# Interface edits in a minibinder against a DUF4926 domain-containing protein

The starting design was a 93-residue minibinder modelled against a DUF4926 domain-containing protein from Candidatus Omnitrophota, which it met with a strand, a helix and adjoining loops.

Target sequence: MSRNVILNIGDTIKYSGECTGIIEKIRIISTGNYIEQYEYNGNGEDIVLTLRNDHGITNLWLKDTSISKIF

Starting design: MSEELEEELRRLRRRLRRLRRQAMRTLRRLRRLAGEENVEVELKTGRYIYYINLKKPPDREQRRVYERLQRLAHRDGKTAKRIEEIEEELARQ

Backbone model:
């Protein structure tokens, strides 16, 4: 994997194949702390994203997940 | 004009029924795999599945089923929104 992605609150991402959503929260699993930015390099073992779109809200466990940022 | 919209509406309603059946089967499977207490779902009129969450990190199989449920809920939401748009347009005519 050659792509690094900076994930910020408010970014739109494509996840779980065809889904799109806006990052509302980024949480560190081990501490329970929320952060505003995360550098994702294909490794998200300790990160959960809360994603919102027009259709609803869901959490995404970033570990072993394929995502991409959408402009 | 309105005839095309009404036909599209009928097609979307059939699609929505199919999506919701698939989503309920997938939700039942997820509950069996991950435990009912671990799976959170909120249902809303017009957007049948509004919120889905797992309280604990999923294993590989749970993740696959969870991601499928996310896809089905996403498709459901898009379909429901398009239906609402058409219904609003027809009401203005």

The binder's second strand ran along the target strand spanning G56 to W61, with binder Y50 and I52 hydrogen-bonding to the backbone of target I57. In the following loop, binder P57 and P58 rested on target W61. The binder's second helix crossed the neighboring surface, from R63 near target K63 and T65 to K81 at target D54.

All structures, and the effects of all edits, were inferred by computation and not measured. Each step edited the binder and was compared with the parent sequence, the best design up to that point.

## The second helix, the paired strand and their charged contacts

In step 1, R63Y/R75Q ranked far worse than the parent sequence. Both arginines lay on the second helix, where R63 had hydrogen-bonded to target T65 and the backbone of target K63, and R75 had formed a salt bridge with target E18. The variant could not be placed reliably on the target. Removing two positive charges may have cost useful polar contacts, but the share of each edit was unknown.

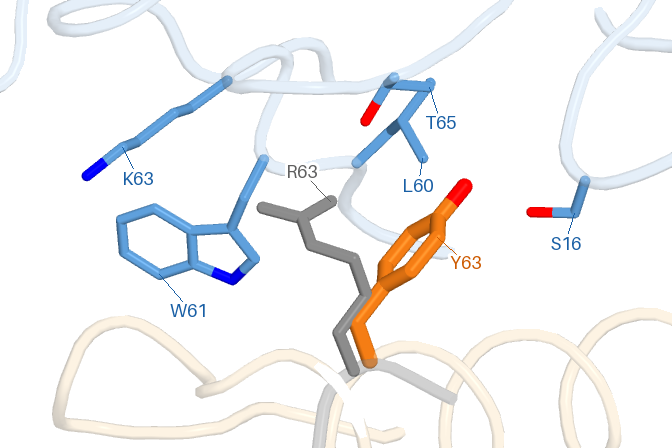
R63Y overlaid on the parent's pose near target W61, K63 and T65, with the old side chain gray, the new one orange and target residues blue. Dashes in these pictures mark polar contacts in a single prediction; the text follows the consensus of the predictions, so the two can differ.

Step 2, Y50F/I52F, was predicted to bind more weakly. Both strand residues lost their backbone hydrogen bonds to target I57, leaving F50 only grazing target H55 and F52 grazing target I57 and T58. Binder R47 and K81 also let go of target D54, although binder Q70 gained packing against target Y15. The strand pairing seemed to have loosened, possibly because a ring at position 52 needed more room, but neither edit was isolated.

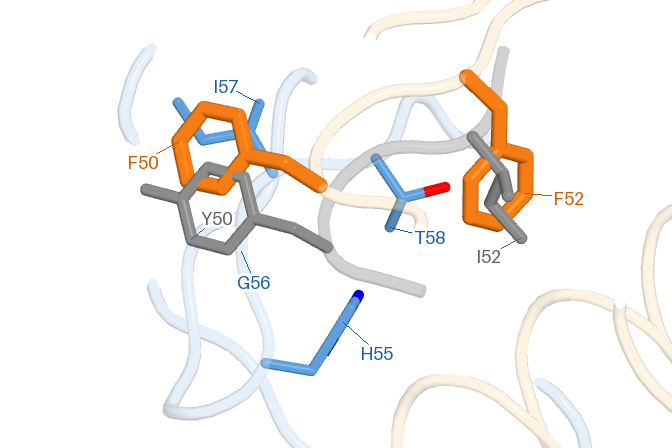
Y50F/I52F beside target H55, G56, I57 and T58.

I52D/P58Y, in step 3, was expected to reduce affinity sharply, and no dependable pose emerged. Binder I52 had been part of the strand pairing, and binder P58 had packed against target W61. Aspartate is charged and poorly suited to strands, while replacing proline frees a constrained loop, so either edit could have been responsible.

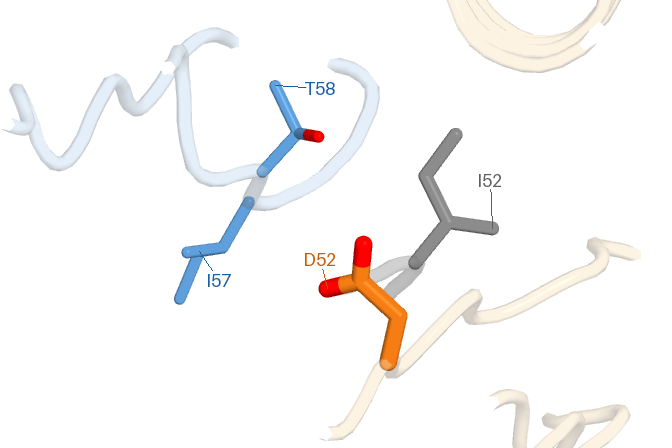
I52D overlaid on the parent's pose, next to target I57 and T58.

Step 4, R47M, was predicted to be harmless but no improvement, and was not kept. The loop arginine had hydrogen-bonded to the backbone of target D54, whereas methionine made no lasting contact with the target. That bond therefore appeared dispensable.

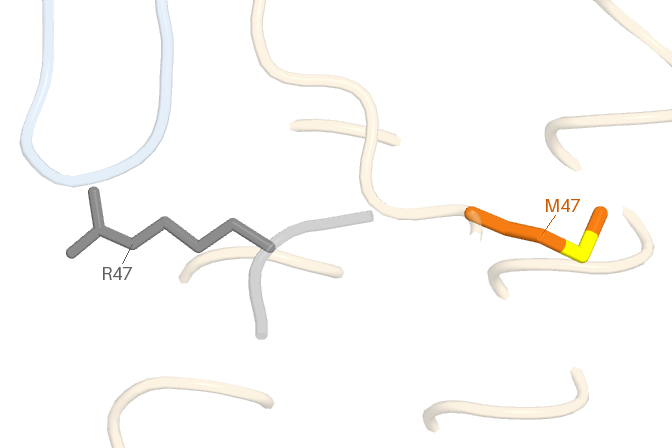
R47M with the earlier binder overlaid on the new pose, and no target residue near enough to be drawn.

In step 5, R71N/R75I underperformed in silico. On the helix, R71 had lain against target S16 and C19, and R75 had paired with target E18. The new binding geometry was uncertain. Asparagine has less reach than arginine and isoleucine cannot form a salt bridge, so both were plausible causes. As in step 1, R75 was not changed alone.

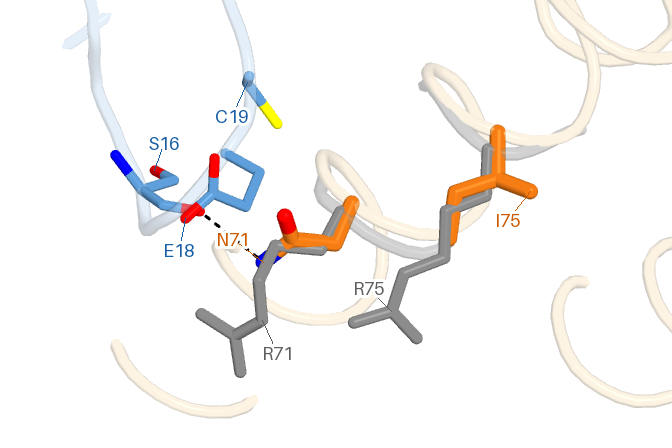
R71N/R75I near target S16, E18 and C19.

## The helix face and the loop beside target W61

Step 6, H74Y, was expected to enhance affinity and became the parent sequence. The histidine, on the second helix, had packed against target C19 and H55. Tyrosine kept both contacts, extended the packing to target E18 and N53, and hydrogen-bonded to target T20. Binder Q70 also gained packing against target T58. The larger ring probably filled this site more completely, with its hydroxyl able to reach a polar partner.

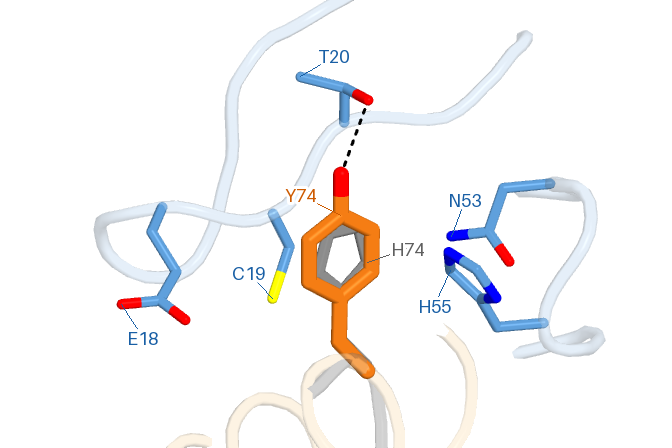
H74Y among target E18, C19, T20, N53 and H55.

K55L, in step 7, ranked level with the parent sequence and was not retained. Lysine and leucine at this loop position each only brushed target W61, so the added hydrophobicity apparently found little to pack against.

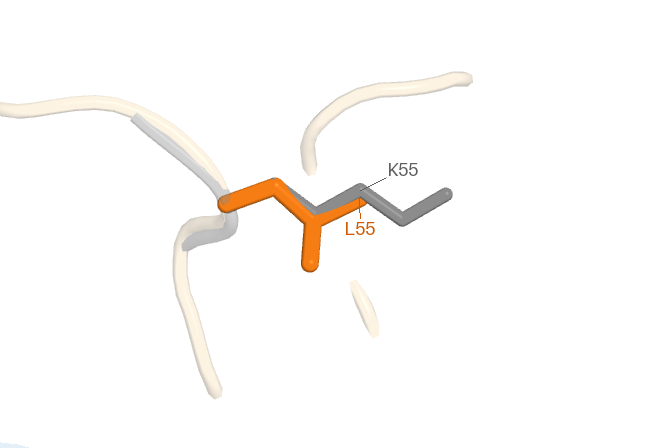
K55L, with no target residue close enough to be shown.

In step 8, K56P was predicted to be very harmful. Binder K56 had made only marginal contact with target W61, yet the variant had no well-defined pose, a result the lost contact could not explain. A third consecutive proline may have distorted the loop that held binder P57 and P58 against the tryptophan.

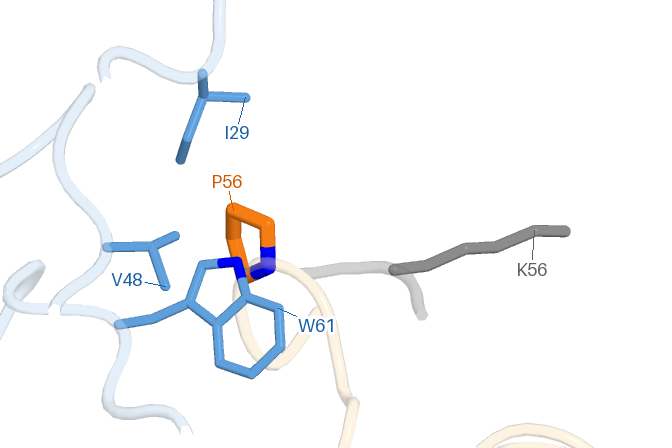
K56P overlaid on the parent's pose, with target I29, V48 and W61.

Step 9, Y66L, ranked worse. From the helix, the tyrosine had hydrogen-bonded to target T58 and the backbone of target N59, while leucine scarcely reached N59. The shorter, non-aromatic side chain probably spanned the gap to the target strand less well, although this edit removed ring and hydroxyl together.

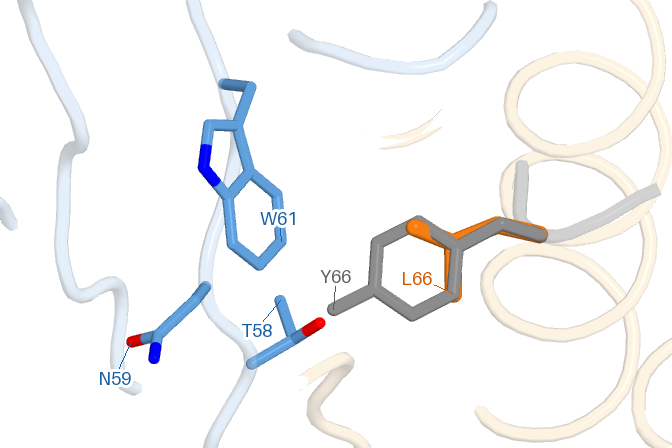
Y66L facing target T58, N59 and W61.

R63Q/Y74N, in step 10, was predicted to bind much more weakly. Binder R63 had only light contacts in this parent, and glutamine gained a hydrogen bond to target T65. Binder N74, however, kept only the packing against target C19, losing the tyrosine's contacts with target E18, T20, N53 and H55. Binder Q70 and R75 also lost packing against target T58 and E18, respectively. The contacts pointed toward position 74, though the two edits were not separated.

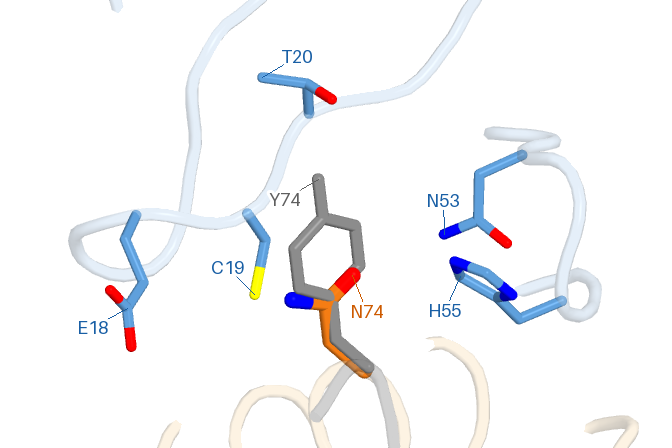
Y74N at the site formed by target E18, C19, T20, N53 and H55.

## The strand along target G56 and I57

In step 11, Y50F/K56M outperformed the parent sequence in silico, and both edits were carried forward. F50 kept the tyrosine's packing against target G56 and I57 and its backbone bond to I57. M56, like the lysine, remained at the fringe of target W61. Elsewhere, binder L54 gained a backbone hydrogen bond to target W61, while binder Q70 lost its packing against target T58. The edited residues' own contacts did not explain the gain, which may have reflected a longer strand pairing.

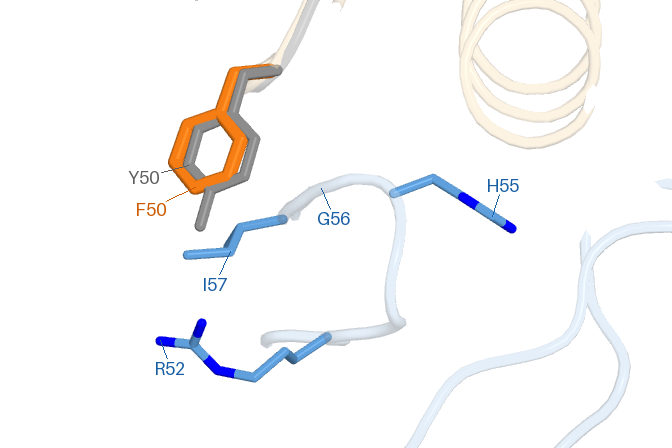
Y50F near target R52, H55, G56 and I57.

Step 12, I49N/F50L, was expected to reduce affinity. Loop position 49 stayed peripheral, with asparagine lightly touching target G56 as well as H55. Binder L50 preserved the backbone bond to target I57 but no longer packed against G56 or I57. A flat ring may cover the surface beside a glycine better than leucine does, although I49N could also have contributed.

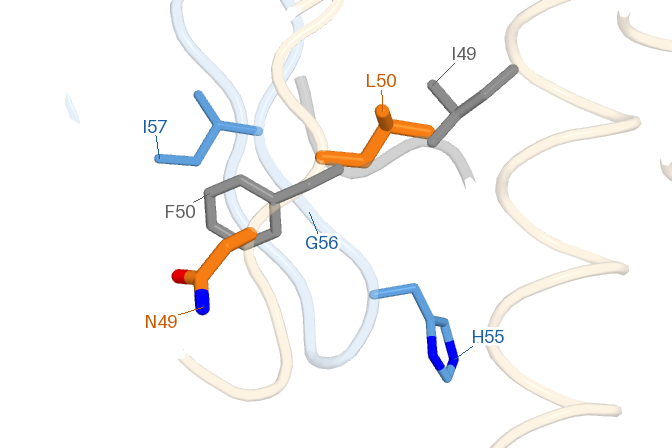
I49N/F50L beside target H55, G56 and I57.

Y51T, in step 13, was predicted to be helpful and entered the parent sequence. The tyrosine had packed against target I57, which threonine only skimmed. Farther along the strand, binder N53 exchanged its earlier hydrogen bond to target N59 for one to that residue's backbone, and binder L54 and Y66 each gained a hydrogen bond to N59. Threonine is small and favors strands, so it may have let the two chains settle together more closely.

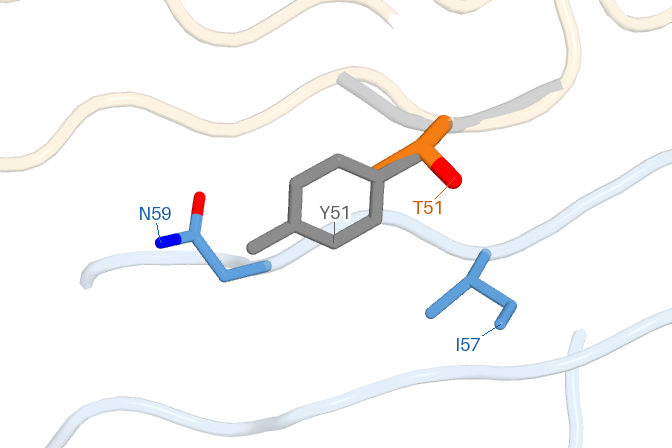
Y51T opposite target I57 and N59.

## Aromatic positions on the helix and strand

In step 14, M56K/Y74H underperformed badly in silico. The edits restored two starting residues, replacing a methionine at the edge of target W61 and the tyrosine that contacted target E18, C19, T20, N53 and H55. The variant lacked a credible placement on the target. Position 74 had more contacts to lose, but this pair alone could not establish the cause.

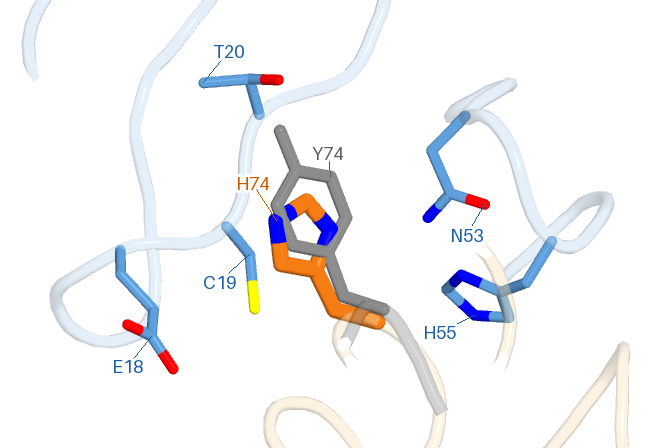
Y74H with target E18, C19, T20, N53 and H55.

Step 15, F50Y, was predicted to bind far more weakly, and its pose was unresolved. The phenylalanine had packed against target G56 and I57 within the paired strand. This single edit supported a role for F50 in the gain at step 11. Because tyrosine had made the same contacts in earlier designs, the contacts did not explain the size of the drop. Its hydroxyl may have become harder to accommodate after the edits at positions 51 and 56.

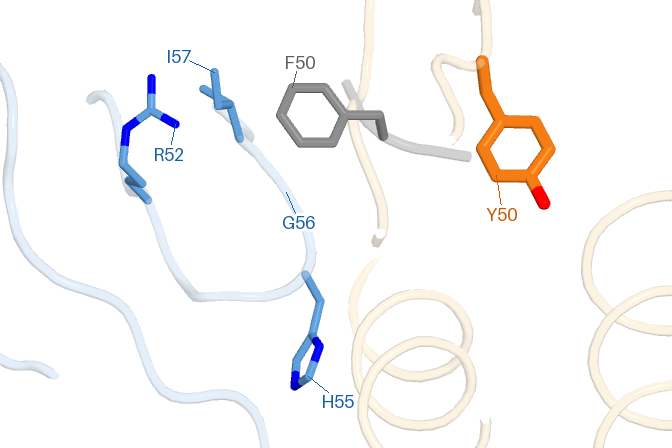
F50Y overlaid on the parent's pose, near target R52, H55, G56 and I57.

Y66F, in step 16, was predicted to be neutral and was not adopted. Phenylalanine lost the tyrosine's hydrogen bonds to target T58 and N59 and touched both only lightly. Binder I52 also lost a backbone bond to N59. Given the poorer result for leucine in an earlier parent, the ring seemed to matter more here than the hydroxyl.

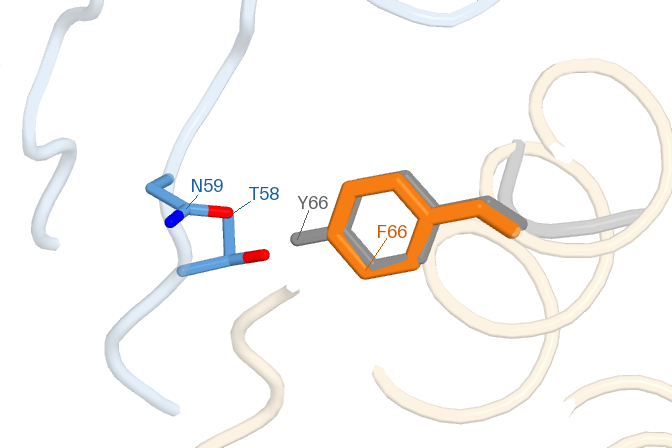
Y66F next to target T58 and N59.

In step 17, Y74H alone ranked far worse. Without the tyrosine's packing around target C19 and H55 and its hydrogen bond to target T20, no trustworthy pose was obtained. This edit was enough to account for step 14, leaving the value of binder M56 undetermined. Histidine had supported a pose in the starting design, so dependence on tyrosine may have grown as the strand changed.

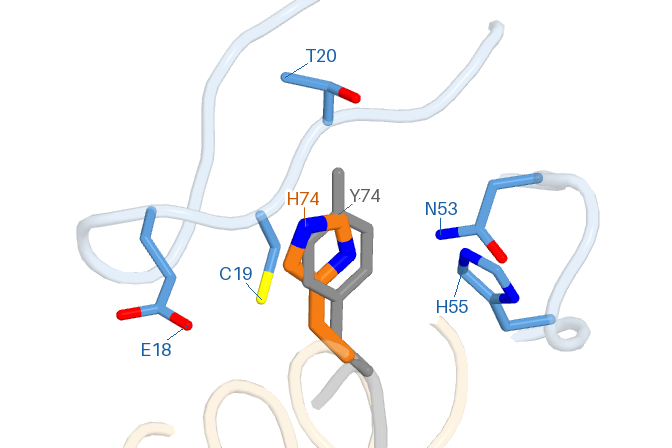
Y74H overlaid on the parent's pose, among target E18, C19, T20, N53 and H55.

## The interface as a whole

The best design came from step 13 and carried Y50F/Y51T/K56M/H74Y. It ranked far better than the start, with a confidently predicted interface.

Final design: MSEELEEELRRLRRRLRRLRRQAMRTLRRLRRLAGEENVEVELKTGRYIFTINLKMPPDREQRRVYERLQRLAYRDGKTAKRIEEIEEELARQ

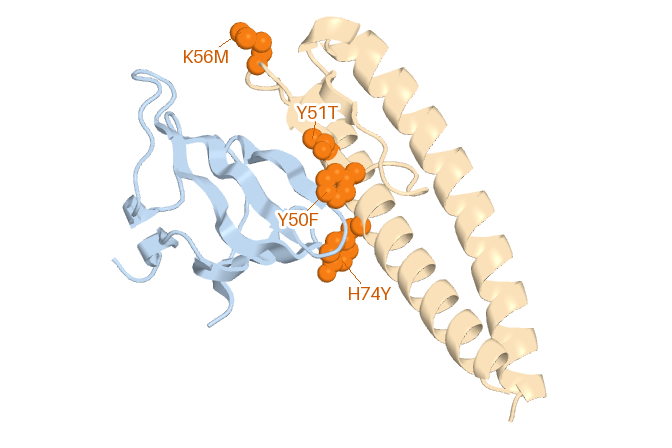
The final complex, with the target pale blue, the binder pale orange and side chains that differ from the start shown as orange spheres.

The predictions favored a binder strand, positions 50 to 54, paired along target I57 to W61. Phenylalanine was preferred at binder position 50, over target G56 and I57, and threonine outranked tyrosine at 51. On the helix, the clearest preference was for tyrosine at 74, packed among target E18, C19, N53 and H55 and hydrogen-bonded to T20. Position 66 accepted either tyrosine or phenylalanine beside target T58 and N59.

Other modelled contacts came from binder P57 and P58 on target W61, binder Q70 bonding to target S16, T58 and N59, and binder R71 against target S16, E18 and C19. Binder R75 and K81 supplied positive charges for target E18 and D54. None of these binder residues was changed alone, so their individual importance remained uncertain. Binder positions 47 and 55 tolerated the hydrophobic replacements tried, without benefit.

The predictions argued against proline at binder position 56, leucine at 66, histidine at 74 and, in the final background, tyrosine at 50. They also disfavored every paired edit that replaced binder I52 or R75, shrank position 74 or put leucine at 50.